# Fitting a nanobody to a STAS/SEC14 domain protein

A tryptophan sits between two methionines on a helix near the end of the target, a STAS/SEC14 domain-containing protein from Candidatus Lokiarchaeota. The site runs from this helix across a short strand to another helix, and the binder is a 112-residue nanobody. All structures and binding effects here are computed from a model of the interface, and none is measured.

Target sequence: MKRGNQYYSVEADQEKNRVHFVMQGTIPDVETISNFEPDWHTTVGELKSGFTILGDLSKCAPLPEDVEALNQQVQGWLMQQGCSKVAQLVGDLNVMSQVNSFAERSGMKNVLRAFNIRRTAEMWLDMK

Starting nanobody: EVQLVESGGGLVQAGGSLRLSCVASGISVEKHMLAWYRQPPGNERDWVATILGGSTVYADSVKGRFTVSRDNAKNTLYLQMNSLEPEDTATYYCWDQDDSIWGQGTLVTVSS

The two are predicted to dock like this:
């Protein structure tokens, strides 16, 4: 079941043990996405440890500080729940390079990776 | 230093076939996420295919006509292009996604 509003959505794919996540548009504040945390909690509850995330942020404007802090808090919780890989779709090769460079420098290259092509992201997530 | 050198481009009639090569140095074609892109005249680079490990994914426009393969002993990535159409006319590039390195490209012209 797809959960969210016009700014985000989360959906469990039980066959792939994967969350399909979208964040889009210009999100003004945390009030606009007040269900963000419970929607993530409910969606992950449909999956098993070792789940992957395919996150499409390619149409998302930069986040305000409060929204970014909430998103970071949820990301931390996701890792505690056993998230194994996060593929992040971005709209720009420079952004992709920046995210991948950050993942490498922080020792997260096996967990977090950015892509510009959805099928390439899915191929990486499907690898064990 | 990572380098990618494409070759095998040329003029071919519609319906024909052509095989492109991408010779790599400084990396292993077996272990890296590698892609073929193409740039039609006057347009942006379009994704064609990506290979990683034993898996390959293709753009819809080339599925069933193009095949990616590699020869690990020669450290070479191939693009076999069959049933070529005029719309396939482009400069073809090999791309090392892990290192963000592009080759210089090889021109393919498909005449009607």
């Amino acid at each position: 079941m797809k959960r969210g509003n016009q700014y985000y959505s989360v959906e469990a794919d039980q066959e792939k043990n994967r969350v399909h996540f979208v964040m889009q548009g210009t999100i003004p504040d945390v009030e606009t996405i007040s269900n963000f945390e419970p929607d993530w909690h409910t969606t992950v509850g449909e999956l098993k440890s070792g789940f992957t995330i395919l996150g499409d942020l390619s149409k998302c404007a930069p986040l305000p500080e409060d929204v970014e802090a909430l998103n970071q808090q949820v990301q931390g919780w996701l890792m505690q729940q056993g998230c194994s890989k996060v593929a992040q779709l971005v709209g720009d090769l420079n952004v992709m390079s920046q995210v991948n460079s950050f993942a490498e420098r922080s020792g997260m290259k096996n967990v977090l990776r950015a892509f510009n092509i959805r099928r390439t992201a899915e191929m990486w997530l499907d690898m064990k | 230093e990572v380098q990618l050198v494409e070759s095998g481009g040329g003029l071919v009639q519609a319906g024909g076939s052509l095989r492109l090569s991408c010779v790599a140095s400084g990396i292993s074609v077996e272990k890296h996420m590698l892609a073929w892109y193409r740039q039609p005249p006057g347009n942006e680079r379009d994704w064609v295919a990506t290979i990683l490990g034993g898996s390959t994914v293709y753009a819809d426009s080339v599925k069933g006509r193009f095949t990616v393969s590699r020869d690990n002993a020669k450290n070479t990535l191939y693009l076999q292009m069959n049933s070529l159409e005029p719309e396939d006319t482009a400069t073809y590039y090999c791309w090392d996604q892990d290192d963000s390195i592009w080759g210089q490209g090889t021109l393919v012209t498909v005449s009607s």

Numbering is sequential along each chain and follows no antibody scheme. The tryptophan is target W124, flanked by M123 and M127, with R119 and T120 earlier on its helix and R113 to F115 forming the strand. Every edit is to the nanobody, and each variant is built on and compared with the working design, the best so far.

## 1. T50S, L52A, S55R and A59V

All four edits fall in CDR2. Binder T50 hydrogen-bonds to target T120 and packs against it and M123. L52 lies on target M123 and M127, S55 on M123, and A59 just grazes R119.

Against the target, the variant is predicted to be about level with the working design and is not kept. Serine retains the hydrogen bond, alanine still reaches both methionines, and arginine adds a salt bridge to target D126. Gains and losses may cancel, but they cannot be separated here.

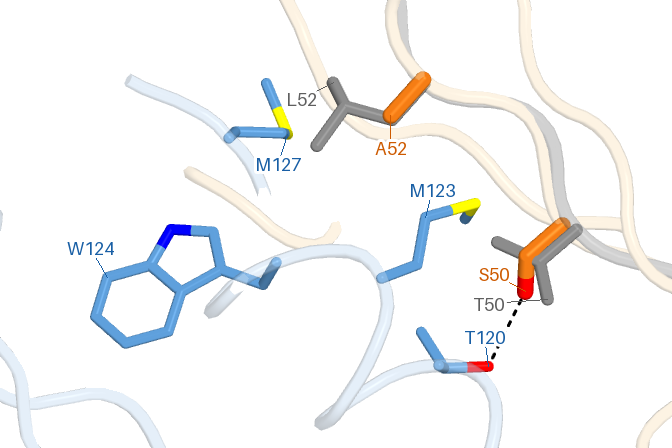
L52A and T50S beside target T120, M123, W124 and M127, with old side chains in gray, new ones in orange and target residues in blue. Each close-up shows one of several predicted models, with close polar atoms joined by dashes; a bond that most other predictions lack is treated as absent in the text.

## 2. S100H

Binder S100, in CDR3, only brushes target S97. When histidine is introduced, the modelled complex is about as tight, and serine stays. The ring packs on target S97, but binder L52 loses its packing on target M123, which may offset the gain.

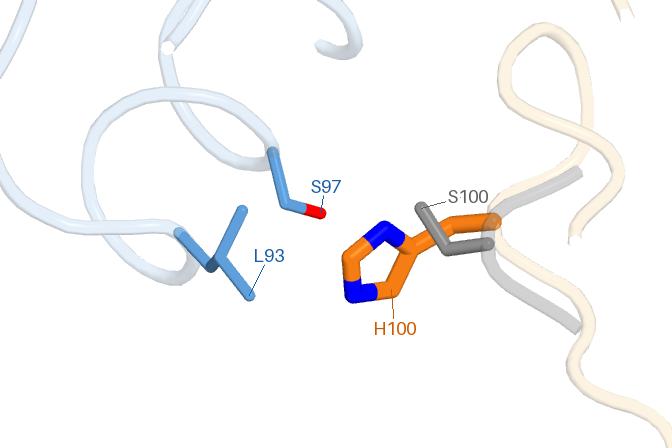
S100H with target L93 and S97.

## 3. T50N

This edit alone replaces the binder threonine that contacts target T120 and M123. Predicted affinity is compromised, and the edit is dropped. Asparagine still hydrogen-bonds to T120 but no longer packs on M123. The bond is evidently not sufficient, and the longer amide probably fits less well than a compact hydroxyl side chain.

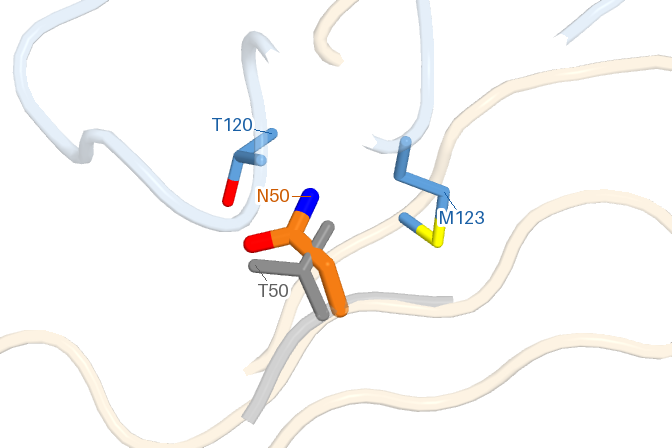
T50N with target T120 and M123.

## 4. M33Y

Binder M33, in CDR1, spans the target's strand and helix, touching R113, F115, T120 and W124. The prediction for M33Y is a large regression, so methionine stays. Tyrosine keeps only the contact with W124. A flexible chain can likely follow this uneven surface where a rigid ring cannot.

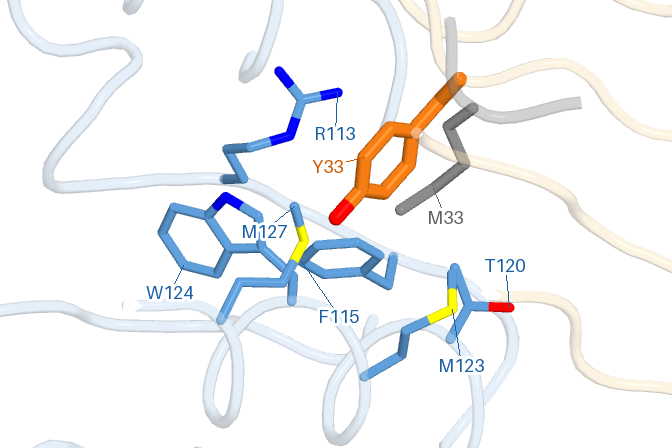
M33Y among target R113, F115, T120 and W124.

## 5. A59D

Binder A59 sits at the end of CDR2, barely within reach of target R119. With aspartate there, the complex is predicted to be essentially no different, and the edit is not kept. An acid near an arginine might form a salt bridge, but this one remains just as peripheral as the alanine.

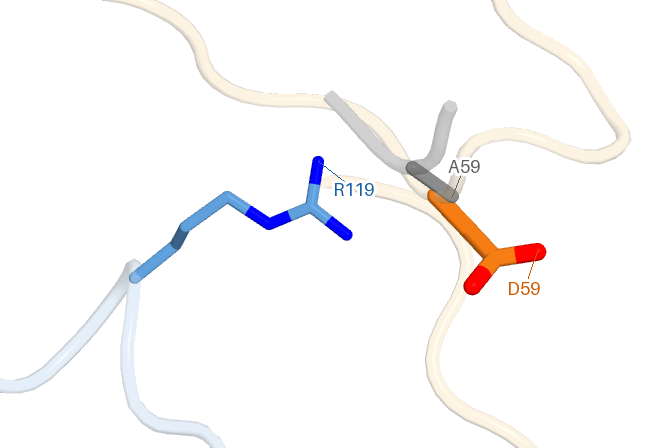
A59D near target R119.

## 6. Q97D

Binder Q97, in CDR3, makes glancing contact with target M96, A114, F115 and T120. Computed affinity is about unaltered by Q97D, and glutamine stays. The aspartate forms a salt bridge with target R113. Binder D98 already pairs with that arginine in the working design, so a second acid may add little.

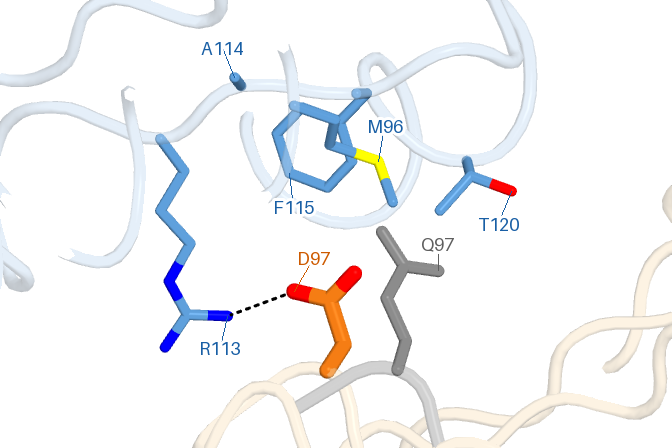
Q97D with target M96, R113, A114, F115 and T120.

## 7. T50I, S55Y, Q97R and S100N

In CDR2, binder T50 and S55 rest on the target's M123 helix. In CDR3, Q97 skims the strand and S100 skims target S97.

The variant is predicted to fall far behind the working design and is discarded. The model cannot place it reliably, so there are no new contacts to read. Crowding at binder position 50 or an arginine close to target R113 could contribute, but neither is isolated.

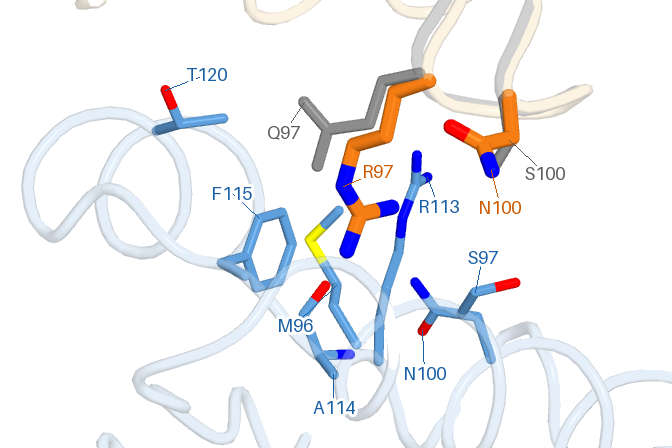
Q97R and S100N laid onto the earlier design's pose, near target S97, N100, R113 and F115.

## 8. T50I, S55G, Y58F and D98K

Besides binder T50 and S55 on the helix, this variant alters Y58, which makes a backbone hydrogen bond to target R119, and D98, the salt-bridge partner of target R113.

When these edits are introduced, the predicted complex is much weaker, and none is kept. Again the binding orientation is uncertain. Lysine would put like charge against R113, and T50I is shared with variant 7, but both remain only suspects.

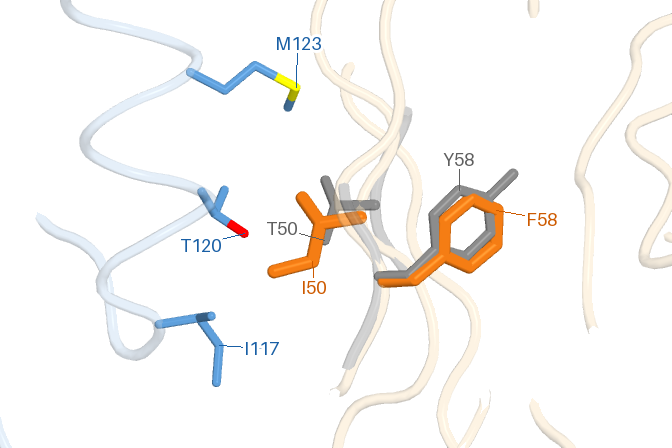
T50I and Y58F laid onto the earlier design's pose, near target I117, T120 and M123.

## 9. T50Y

Tyrosine replaces the binder threonine tucked against target T120 and M123. Predicted affinity is severely compromised, and threonine stays.

The ring packs on target I117 and T120, but the surrounding polar contacts come apart. Binder Y37 loses its hydrogen bond to target N116, and both Y58 and D60 let go of target R119. The ring probably needs more room than this position offers.

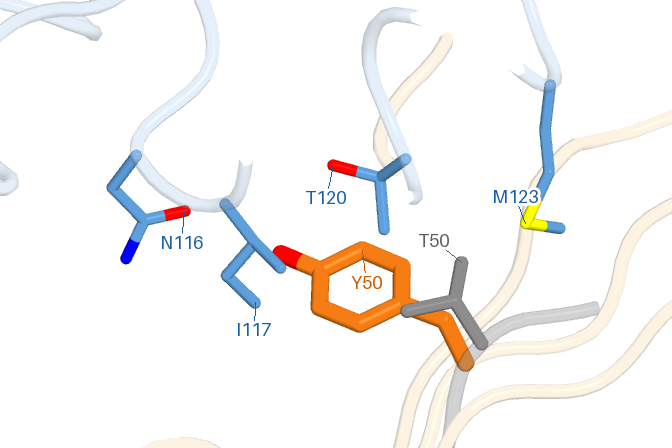
T50Y with target N116, I117, T120 and M123.

## 10. T50Q, L52R, T56A and Y58H

These CDR2 edits replace binder T50 on target T120, L52 on M123 and M127, T56 at the fringe of M123, and Y58 at R119.

The computed result is a large step back, and the variant is set aside. No dependable pose emerges. A longer side chain at position 50 and a charge against the methionines are plausible liabilities, though their shares are unknown.

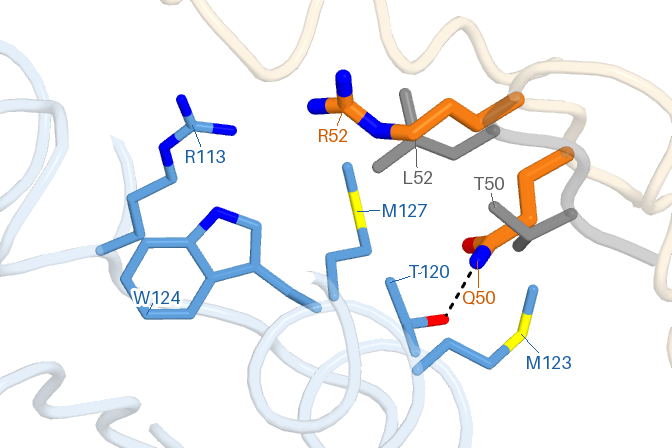
L52R and T50Q near target T120, M123, W124 and M127.

## 11. I51R, L52V, A59Y and Q97A

Of these binder residues, only L52 packs firmly, on target M123 and M127. I51 grazes M123, A59 grazes R119, and Q97 lightly touches the strand.

With the four edits in place, the modelled complex is weaker, and the working design stands. Valine still meets both methionines, the arginine and tyrosine find no lasting partner, and binder M33 loses target T120. These changes do not single out a cause.

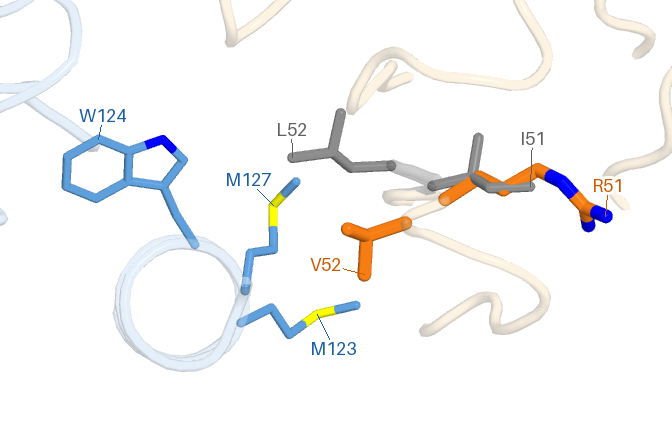
L52V and I51R near target M123, W124 and M127.

## 12. V57W

Binder V57, in CDR2, packs on target R119 and M123, a helical turn apart. Predicted affinity drops sharply with V57W, which is rejected.

The indole touches both residues and also packs on and hydrogen-bonds to target T120. However, the pose shifts, with binder T50 leaving T120 and Y58 losing its bond to R119. The large ring seems to win its contacts by displacing its neighbours.

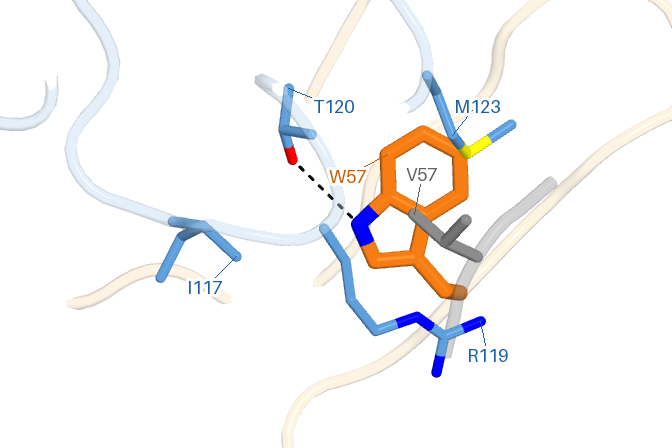
V57W with target I117, R119, T120 and M123.

## 13. V57L

Leucine now replaces the same binder valine on target R119 and M123. The prediction is an improvement, and this variant becomes the working design.

Leucine retains both contacts and reaches target T120. Binder M33 gains packing on target M123, W47 on T120 and R45 on L93. The hydrogen bond from binder T50 to T120 and the salt bridge from D60 to R119 are lost, so better packing appears to outweigh them. One extra carbon probably fills space that tryptophan overfills.

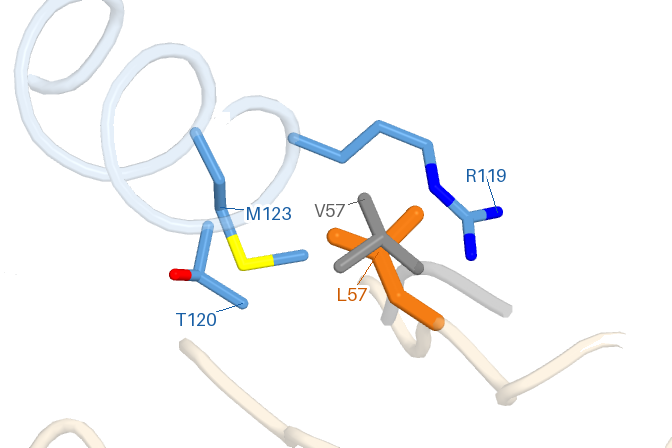
V57L with target R119, T120 and M123.

## 14. V29I, A59T, D98G and D99Y

Binder V29, in CDR1, has no consistent target contact, and A59 grazes target R119. In this working design, D98 makes a backbone hydrogen bond to target R113, while D99 pairs with target K109 but lies close to the like charge of E104.

When these edits are introduced, the predicted complex is tighter, and all four are carried forward. Tyrosine packs on target E104 and K109, and binder S100 engages target S97 and N100. Isoleucine, threonine and glycine make little or no contact. Relief of the repulsion with E104 is a reasonable explanation, but no edit can claim the gain alone.

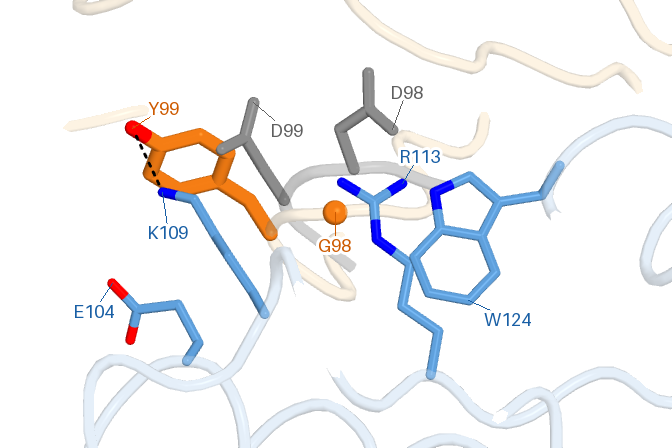
D99Y and D98G near target E104, K109 and R113.

## 15. G98D

This edit restores aspartate where binder G98 only skims target E104, K109 and R113. Computed affinity is improved, and the edit joins the working design.

The salt bridge with target R113 returns, probably driving the gain, although binder Y99 no longer packs on target K109. The previous variant thus appears to have advanced despite its glycine, with the benefit lying among its other three edits.

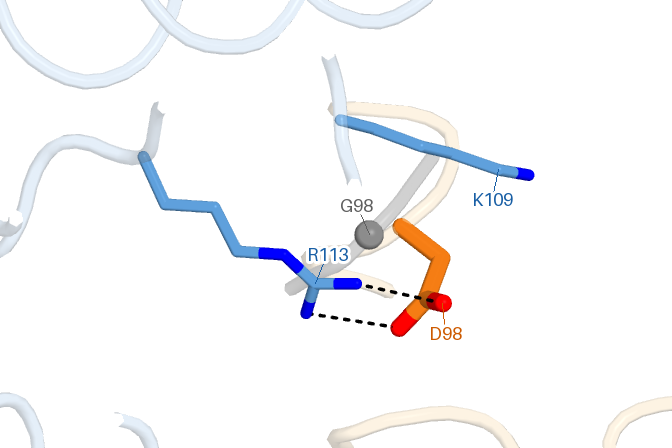
G98D with target K109 and R113.

## 16. S100G

Binder S100 now hydrogen-bonds to the backbone of target S97 and packs on target N100 and S101. S100G is predicted to make no real difference, so serine stays. Glycine makes backbone hydrogen bonds to target S97 and S101, and binder Y99 adds one to S101. The main chain can apparently stand in for the side chain.

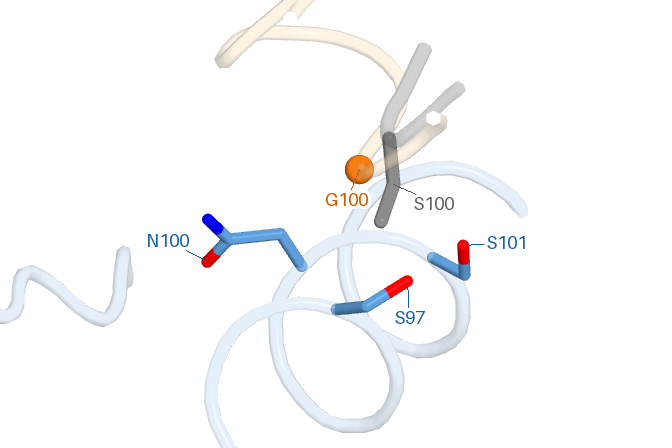
S100G with target S97, N100 and S101.

## 17. Y99W

Binder Y99 lies at the edge of the interface, lightly touching target E104 and K109. With tryptophan introduced, the modelled complex is weaker, and tyrosine is retained. The indole makes the same faint contacts, so they do not explain the loss.

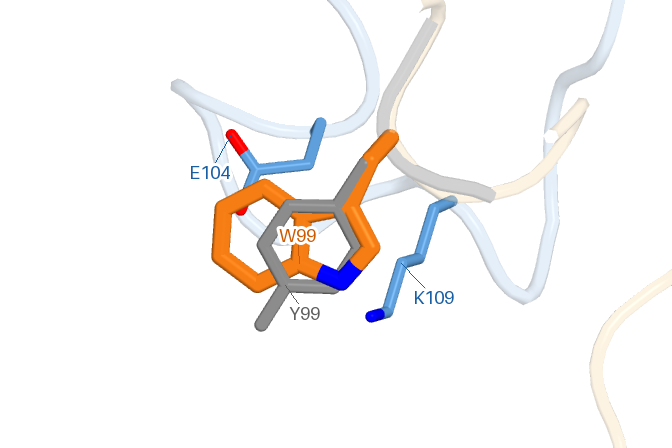
Y99W near target E104 and K109.

## 18. L52F, S55T, Y58F and Y99P

Binder L52 now packs on target M123, W124 and M127, with S55 just touching M123. Y58 holds its backbone bond to target R119, and Y99 skims E104 and K109.

Predicted affinity is compromised, and the edits are dropped. F52 keeps the methionines but misses W124, T55 packs on M123, and F58 loses steady contact with the target. Binder W47 also loses target R119 and T120, while D98 approaches the like charge of target E104. The penalty may be spread over several edits.

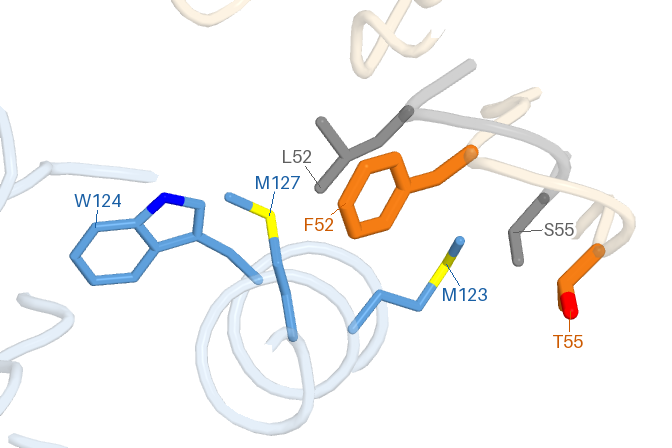
L52F and S55T with target M123, W124 and M127.

## 19. Q97M

Binder Q97 now packs on target R113 and F115 and hydrogen-bonds to the backbone of A114. The prediction for Q97M is a regression, and glutamine stays.

Methionine preserves the packing but cannot supply that bond. Binder M33 also loses target T120, and L52 loses W124. Since aspartate was tolerated in an earlier background, a polar tip probably suits this strand edge.

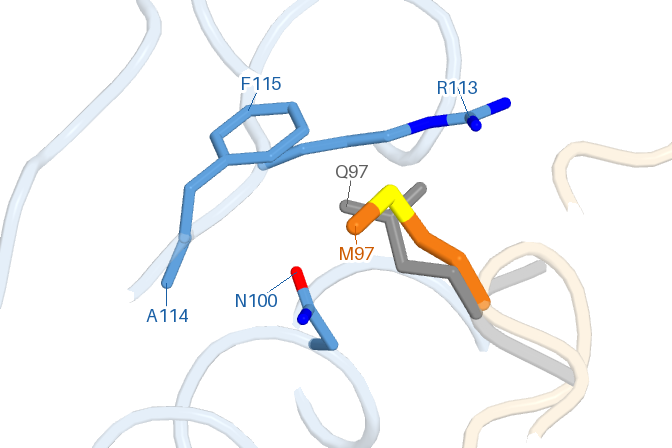
Q97M with target N100, R113, A114 and F115.

## The resulting design

The best design overall is variant 15, which differs from the start by V29I, V57L, A59T and D99Y. Its interface is modelled with confidence, and it is predicted to bind far better than the starting nanobody.

Final nanobody: EVQLVESGGGLVQAGGSLRLSCVASGISIEKHMLAWYRQPPGNERDWVATILGGSTLYTDSVKGRFTVSRDNAKNTLYLQMNSLEPEDTATYYCWDQDYSIWGQGTLVTVSS

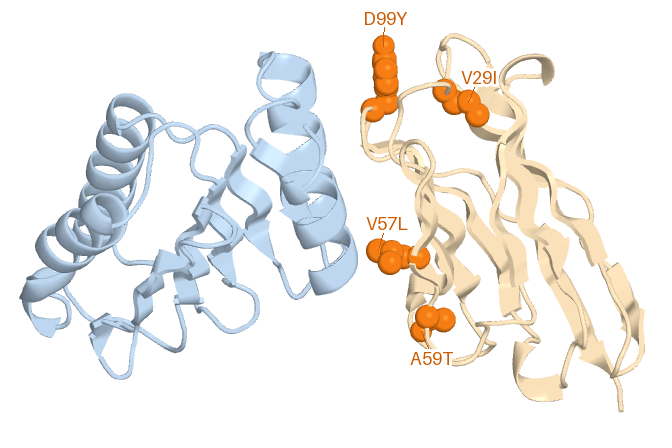
The whole final complex, with the target in pale blue, the binder in pale orange and side chains that differ from the start as orange spheres.

## What this target wants

Along the target helix from R119 to M127, the predictions favor nonpolar side chains of moderate size: methionine at binder position 33 and leucine at 57, alongside the original L52. Position 50 does best small, as threonine or perhaps serine, and its hydrogen bond seems to matter less than its fit. Framework residues Y37, R45, W47 and W102 extend the contact over target I117, N116, M96 and L93.

At the strand, the predictions favor polar partners: aspartate at binder position 98 for target R113, and glutamine at 97 for the backbone of A114. Tyrosine at 99 is preferred to tryptophan, though its advantage over the original aspartate was never tested alone. Binder positions 59 and 100 appear tolerant.

The clearest thing to avoid is a large aromatic ring at binder position 33, 50 or 57, each of which carries a heavy predicted penalty. Losing the backbone bond from binder Y58 to target R119 also repeatedly accompanies weaker predicted binding. Added contacts seem to help only when the neighbouring residues can stay seated on the helix.